Fitting a helical minibinder to a beta-propeller

The starting design is a 70-residue minibinder with four helices, modelled against a six-bladed beta-propeller from Bacteroidaceae. It rests on the target mainly through its third and fourth helices and the loop between them.

Target sequence: MKKSMPLYLALLLSVFTACHSTNGQSEDNTILLPLNLTSPQKELPLSSFIDSVTTIRLALPDSMFFGSVSRIYFEGNNIYASDSKQNVVFRFDRSGRFLNSIGRQGGGPGEYTELSGFFLGKDCLFLEDLATRRIFSYSPDGTFIRNITFPFSLIYDDIVALPDSNFLCYQLSCSQLDNSNGLWIMNDKGEKVETILQKEEVYPYSSSMFARMTTDTEGIVHAFNPSSGEFYRYDPVRKVISRTYQFQPDVKLKSQFIGHRTTLDIKDERAGCDMAIESDHYLYTLWTIFSDSPRGRGVHVLYHKQTGELTTFERPLIDLPGMFSLGLYVSSNYPNALVLQYSDEYVAEYYPKEYKELEMKENILLVKVLHFK

Starting binder: MDRFDKILERMSEFYFELLKKFGFDEDSVRRVVRDKDQRREFSELLFRFWQSVDENLREFFLRKLRELAE

A model of the two together, with the target as the first chain:
Amino acid sequence: MKKSMPLYLALLLSVFTACHSTNGQSEDNTILLPLNLTSPQKELPLSSFIDSVTTIRLALPDSMFFGSVSRIYFEGNNIYASDSKQNVVFRFDRSGRFLNSIGRQGGGPGEYTELSGFFLGKDCLFLEDLATRRIFSYSPDGTFIRNITFPFSLIYDDIVALPDSNFLCYQLSCSQLDNSNGLWIMNDKGEKVETILQKEEVYPYSSSMFARMTTDTEGIVHAFNPSSGEFYRYDPVRKVISRTYQFQPDVKLKSQFIGHRTTLDIKDERAGCDMAIESDHYLYTLWTIFSDSPRGRGVHVLYHKQTGELTTFERPLIDLPGMFSLGLYVSSNYPNALVLQYSDEYVAEYYPKEYKELEMKENILLVKVLHFK
Amino acid sequence: MDRFDKILERMSEFYFELLKKFGFDEDSVRRVVRDKDQRREFSELLFRFWQSVDENLREFFLRKLRELAE
């Protein structure tokens, strides 16, 4: 029946094929995650997916204080905490004892106008000044090594170091006309040298403060798109990119509002993924359903990789020894863990008993590492 | 400035529309958005407020937002 095939049947097949096509990657490796954001269960016990809690008191000298901690990275015997209000990185040992500061705001050599972020390299730190398109490398002891300047025609939302001295850059701030959306490689001279994943669509801007990428202990980069629910895995040794997950919520994703510049342009309810933590056995994500409500609605999502179980819940039940609150999630690289921070002021105001027992004050940041089962 | 100026303009409109629901006045919002350091701090507090699912954390960050806008 080569001529008598119904036109609407041929059209229907074409539409289905076009709707499931994706750029450049094998879809048969992607795990599809249908997601119930509208009817989550009330709570889920932490003890059902967290094995244990490690508490670390990060202690600055008495003359110093924490302003606003944005990232906490662990490497060897070091803990690094960036302070976005004071524009500095603090270095501690694994017991939380202060060792030194790294970086300085100013106009001299190795000094930045503003600390936009930081990430780890081999035996060094990279401190970012996005406003001037500069990346400053430092040794852990605080010695400035060199800087990289990249042109204003390049921009990224997140960046990680690669083993070959290149950088993997991530851009989903889709208001740009420069075609830098997606994942791409920058060399150590600040030049874009390769496109790994091209994204053509203009999405509403996402203002998430969380890192979009993390490098695991095997050197694999895990990345997620807050607006589309897409998750990626990049192997820098084999130079292979694959989409690992696609979330499919029962609320429209921000990425389905193509052509809007911000979420303010959108009257409809929409969902975005604010944070993602991937462990050996779990993918844990935090979602916001944004609407005309001034607060929105938060939903926790736990995916068990071996069983395929996907659980959505409104709040964790705090049922572990050593936990008094969930605290604030912070971007980290601790393997197989959630990392939480607790400012002195927050604990003093709401948990005065714990404040006293932990001997907290302005120079103390409480950190809890929740180890996945 | 092209890209950053446009982002800041949209953030100003966003902050004002949101903060009206919490009783902030237009002059306070415009002052906060015009100062680079206050705008950065306000943006971080607002993000942390939205990201917080714990009621005590949400109250803490909302109070911090109110203090900054005074």

Helix 3 meets polar target residues such as S68, K85 and E114, while helix 4 lies along target L328, Y346 and Y350. Every structure here, and every verdict on whether binding rises, falls or holds, comes from calculation rather than measurement. Each variant is made from the best design so far, called the baseline, and compared with it. Residues belong to the binder unless marked as the target's.

What does R3E+R48K do? Predicted binding is improved, and this becomes the baseline. In helix 1, R3 sits near the like-charged target R133, so glutamate may relieve repulsion. In helix 3, K48 keeps arginine's contacts with target S68 and L328 but loses a hydrogen bond to the backbone of target V69. The whole binder also shifts, and neither mutation can be credited alone.

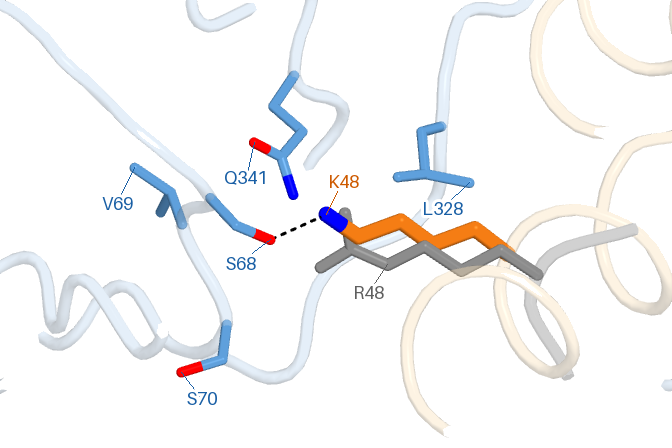
R48K, with the old side chain in gray, the new in orange, and target residues including S68, V69 and L328 in blue. Dashes in these pictures mark polar contacts in a single prediction; some don't hold up in repeat predictions, and the text doesn't count them.

How does N56Q+R63Y fare in helix 4? It ranks far lower, and the binder can no longer be placed reliably. In the baseline, N56 hydrogen-bonds to target Y351 and R63 forms a salt bridge with target E349. Tyrosine removes that charge pairing, and the longer glutamine may fit its site poorly.

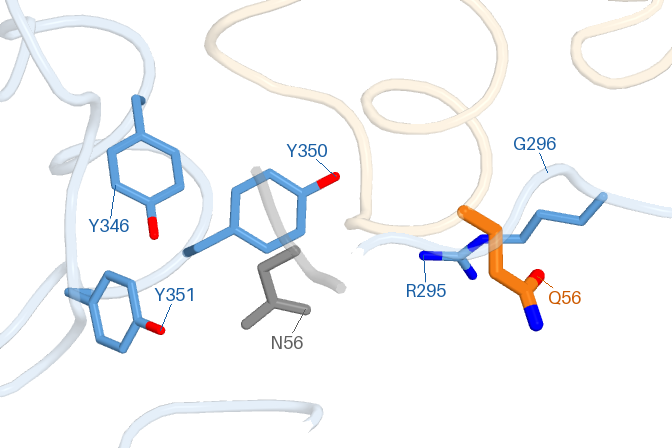
N56Q laid onto the baseline pose, near target Y346, Y350 and Y351.

What about L57H+F61L+K64A, along the same helix? The calculation strongly disfavors it and finds no convincing binding mode. L57 normally nestles against target G327, L328 and Y346, F61 leans on target L328, and K64 pairs with target E345. Disturbing a hydrophobic patch while deleting a salt bridge plausibly removes too much support.

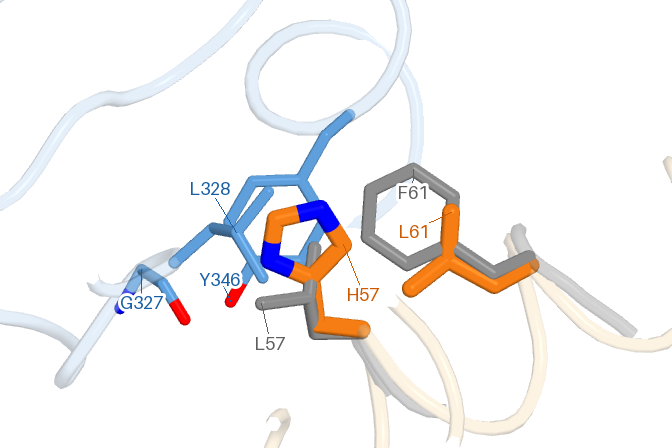
L57H+F61L beside target G327, L328 and Y346.

Where does Q51K+R63Y rank? Far below the baseline, with its placement uncertain. Q51, in helix 3, only grazes target D274, M275 and L286. Lysine might pair with the aspartate, but its charge could be costly among the nonpolar neighbors. R63Y again gives up the bridge to target E349, making it a shared suspect.

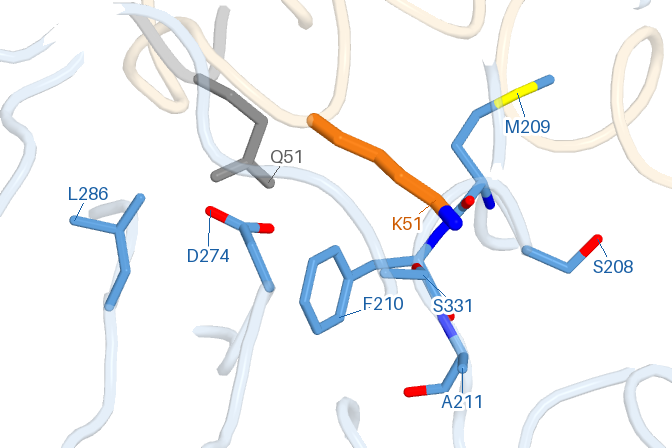
Q51K laid onto the baseline pose, among target M209, F210, D274 and L286.

What happens with L18I+Q51F? It ranks higher, and both mutations carry forward. F51 packs against target D274 and L286, which glutamine scarcely reached, suggesting that this site suits a large uncharged ring. In helix 1, I18 gives up leucine's contact with target F290 and just brushes target P294.

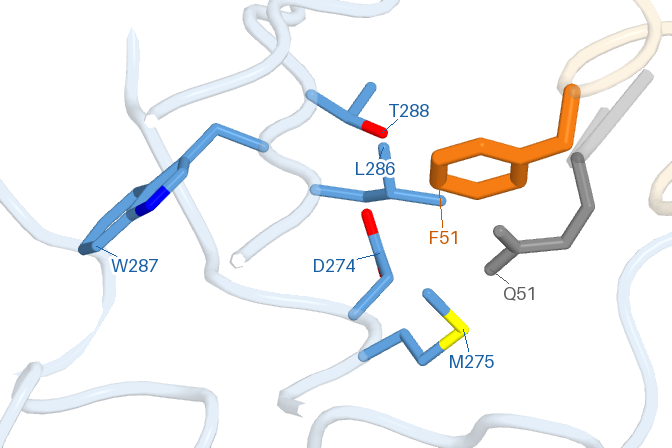
Q51F beside target D274, M275 and L286.

How does the calculation treat F4L+N56D+R63K? It favors this variant, which becomes the baseline. D56 retains the hydrogen bond to target Y351 and adds one to target Y346, as suits a carboxylate facing tyrosine hydroxyls. Nearby, D54 moves its hydrogen bonding from target Y346 to the backbone of target L326 and G327. K63 preserves the bridge to target E349, and position 4 makes no lasting contact either way. The rearranged hydrogen bonds may explain the gain.

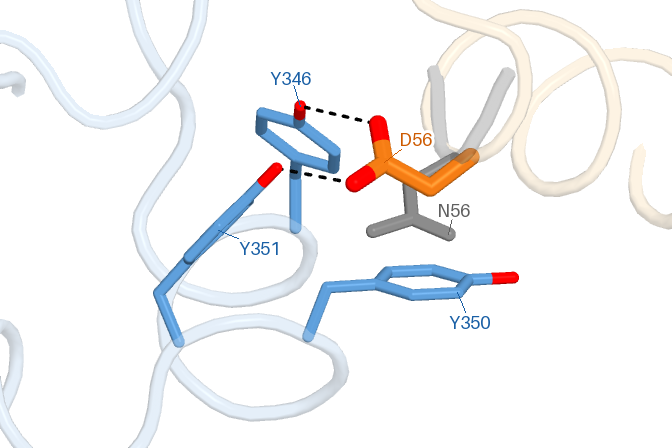
N56D among target Y346, Y350 and Y351.

What follows from E41I+L57A? Predicted binding is sharply reduced, and no trustworthy pose emerges. Isoleucine cannot reproduce the salt bridge from E41, in helix 3, to target K85. Alanine is probably too small to fill leucine's place against target G327, L328 and Y346. Either loss could be responsible.

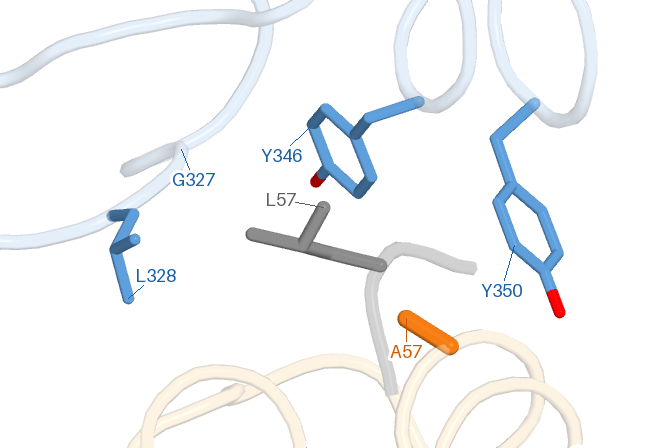
L57A beside target G327, L328 and Y346.

What is the effect of E44D+W50I in helix 3? Predicted binding is improved, and the pair joins the baseline. The shorter acid at 44 hydrogen-bonds to target S68 instead of S84. I50 loses tryptophan's contacts with target T288, G296 and R297, and F51 leaves target L286. In exchange, R40 gains a hydrogen bond to target N87, and V53 moves from target R315 onto H300 and Y329. Smaller side chains may let the helix and loop seat better.

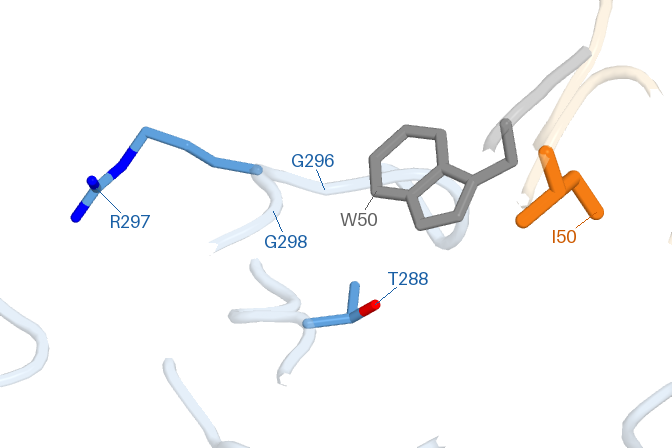
W50I near target T288, G296 and R297.

Does M1V+R34S matter? It ranks far lower. Neither the first residue nor position 34, in helix 2, touches the target consistently before or after, and F22 even gains a contact with target P294. The contacts do not explain this result.

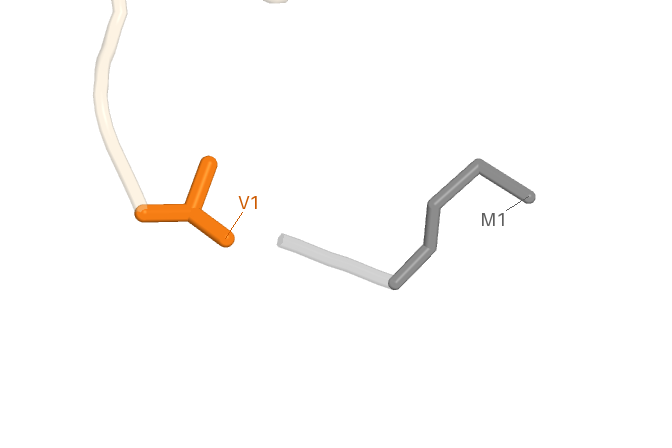
M1V with the old binder laid onto the new pose and no target residue close enough to draw.

And D5G+R58A? This pair is strongly disfavored by the calculation. Neither original residue holds the target, and A58, in helix 4, only skims target R295. Some contacts appear elsewhere, but D54 loses its hold on target S325 and L326. That loss may matter, as may glycine's tendency to loosen a helix, here helix 1.

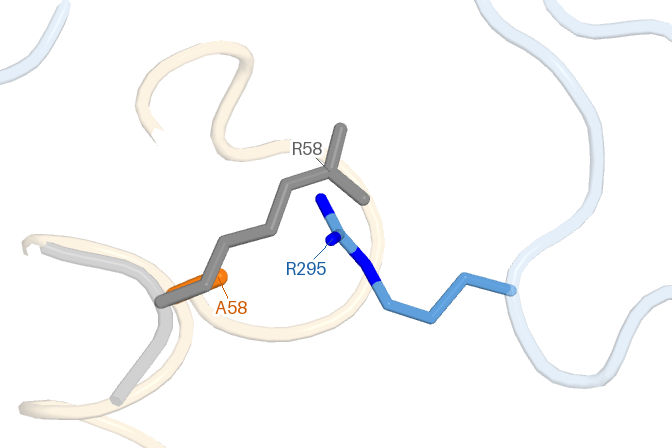
R58A near target R295.

How does D56N+E59D+E70N compare? Predicted binding is reduced. Restoring asparagine at 56 removes its hydrogen bond to target Y346, although D59, in helix 4, gains one to target Y350. The terminal position 70 stays out of contact. The result fits a preference for aspartate at 56, though R40, V53 and D54 also lose contacts.

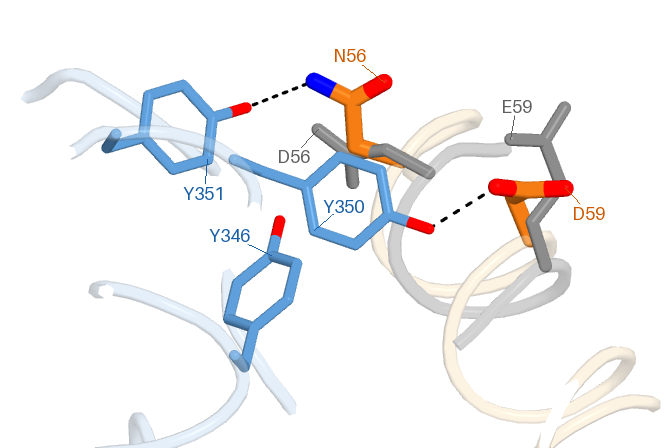
D56N+E59D beside target Y346, Y350 and Y351.

What comes of D2K+D5G, near the start of the chain? It ranks lower. Neither position engages the target in either design, but F14 loses its packing on target L264 while D54 gains a salt bridge to target R315. An unsettled helix 1 is one possible cause.

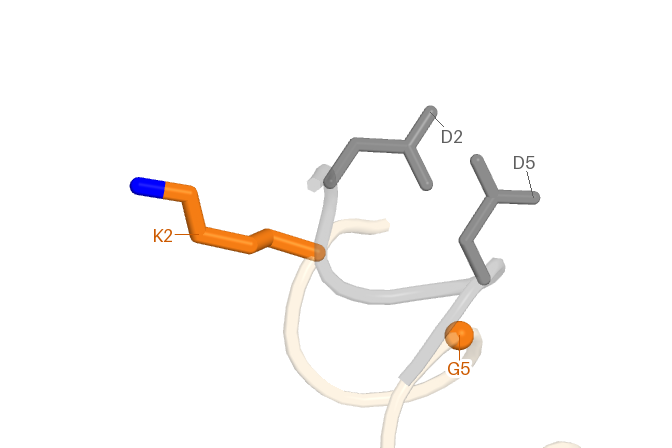
D2K+D5G with the old binder laid onto the new pose and no target residue within drawing range.

Which way does D5G+F14Y+F49L go? The calculation disfavors it. In helix 1, F14 rests against target L264, whereas the more polar tyrosine hardly reaches it. Positions 5 and 49 have no regular target partner, and D54 stops packing on target L326. Looser packing may contribute, but the mutations cannot be separated.

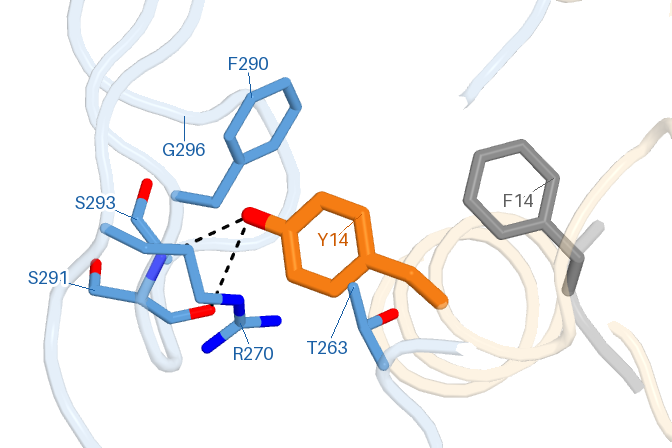
F14Y with the old binder laid onto the new pose, near target T263, R270 and F290.

What does D5G+F16R+V53E bring? A large reduction in predicted binding. V53, in the loop, fits against target H300, L326 and Y329. Glutamate hydrogen-bonds to the histidine but loses the other partners, and neighboring D54 lets go of target S325 and L326. Charge seems ill suited to this largely nonpolar spot, although the helix 1 mutations, both off the interface, may add to the cost.

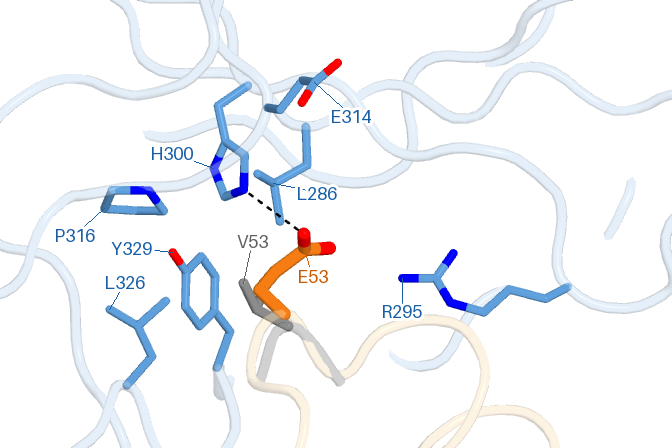
V53E among target H300, L326 and Y329.

How does F14Y+E17A turn out? It ranks below the baseline. Y14 keeps the contact with target L264 this time, but A17, a turn along helix 1, loses the packing that glutamate made there. Reduced coverage of that leucine could account for both F14Y variants, without showing that tyrosine itself is the cause.

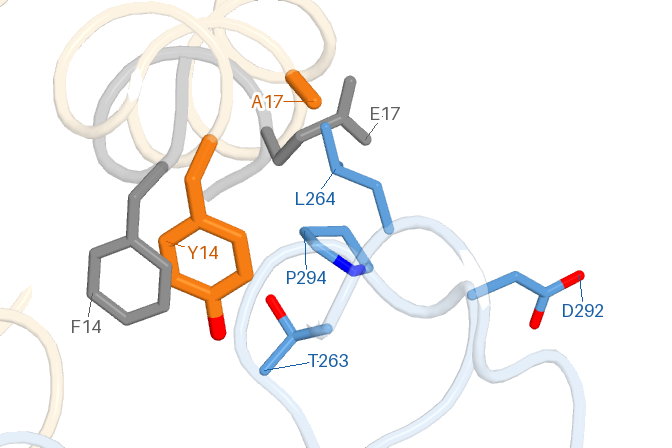
F14Y+E17A near target T263, L264 and P294.

The best design overall is therefore the baseline reached with E44D+W50I. It carries R3E+F4L+L18I+E44D+R48K+W50I+Q51F+N56D+R63K, ranks far higher than the start, and has a confidently predicted interface.

Final binder: MDELDKILERMSEFYFEILKKFGFDEDSVRRVVRDKDQRREFSDLLFKFIFSVDEDLREFFLKKLRELAE

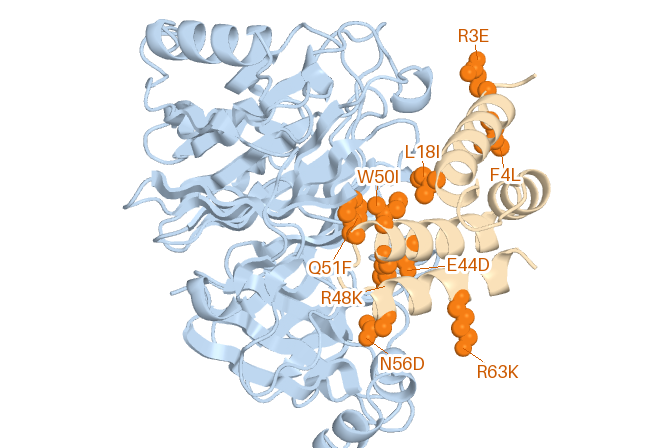
The final complex, with the target in pale blue, the binder in pale orange, and side chains that differ from the start as orange spheres.

For this target, the predictions favor a hydrophobic center spanning helix 3, the loop and helix 4. Aromatic F47 and F51 cover the target's S207 to F210 loop, and nonpolar V53 meets target H300, L326 and Y329. L57, F60 and F61 cover the patch formed by target L328, Y346 and Y350. From helix 1, F14 and E17 add packing on target L264.

Around that center, they favor matched polar groups: D54 at the backbone of target L326, D56 between target Y346 and Y351, and D44 and K48 at target S68. Positive side chains at 40, 63 and 64 face target E114, E349 and E345 respectively, and an acid at 41 faces target K85. Tryptophan at 50 is dispensable, at least alongside D44.

Because every mutation comes with others, the individual preferences remain inferences. On that footing, the predictions favor avoiding charge at 51 or 53, a small or polar residue at 57, loss of the salt bridges at 41 or 63, thinner packing on target L264, and glycine at 5. They also argue against assuming that a position away from the interface is free to change.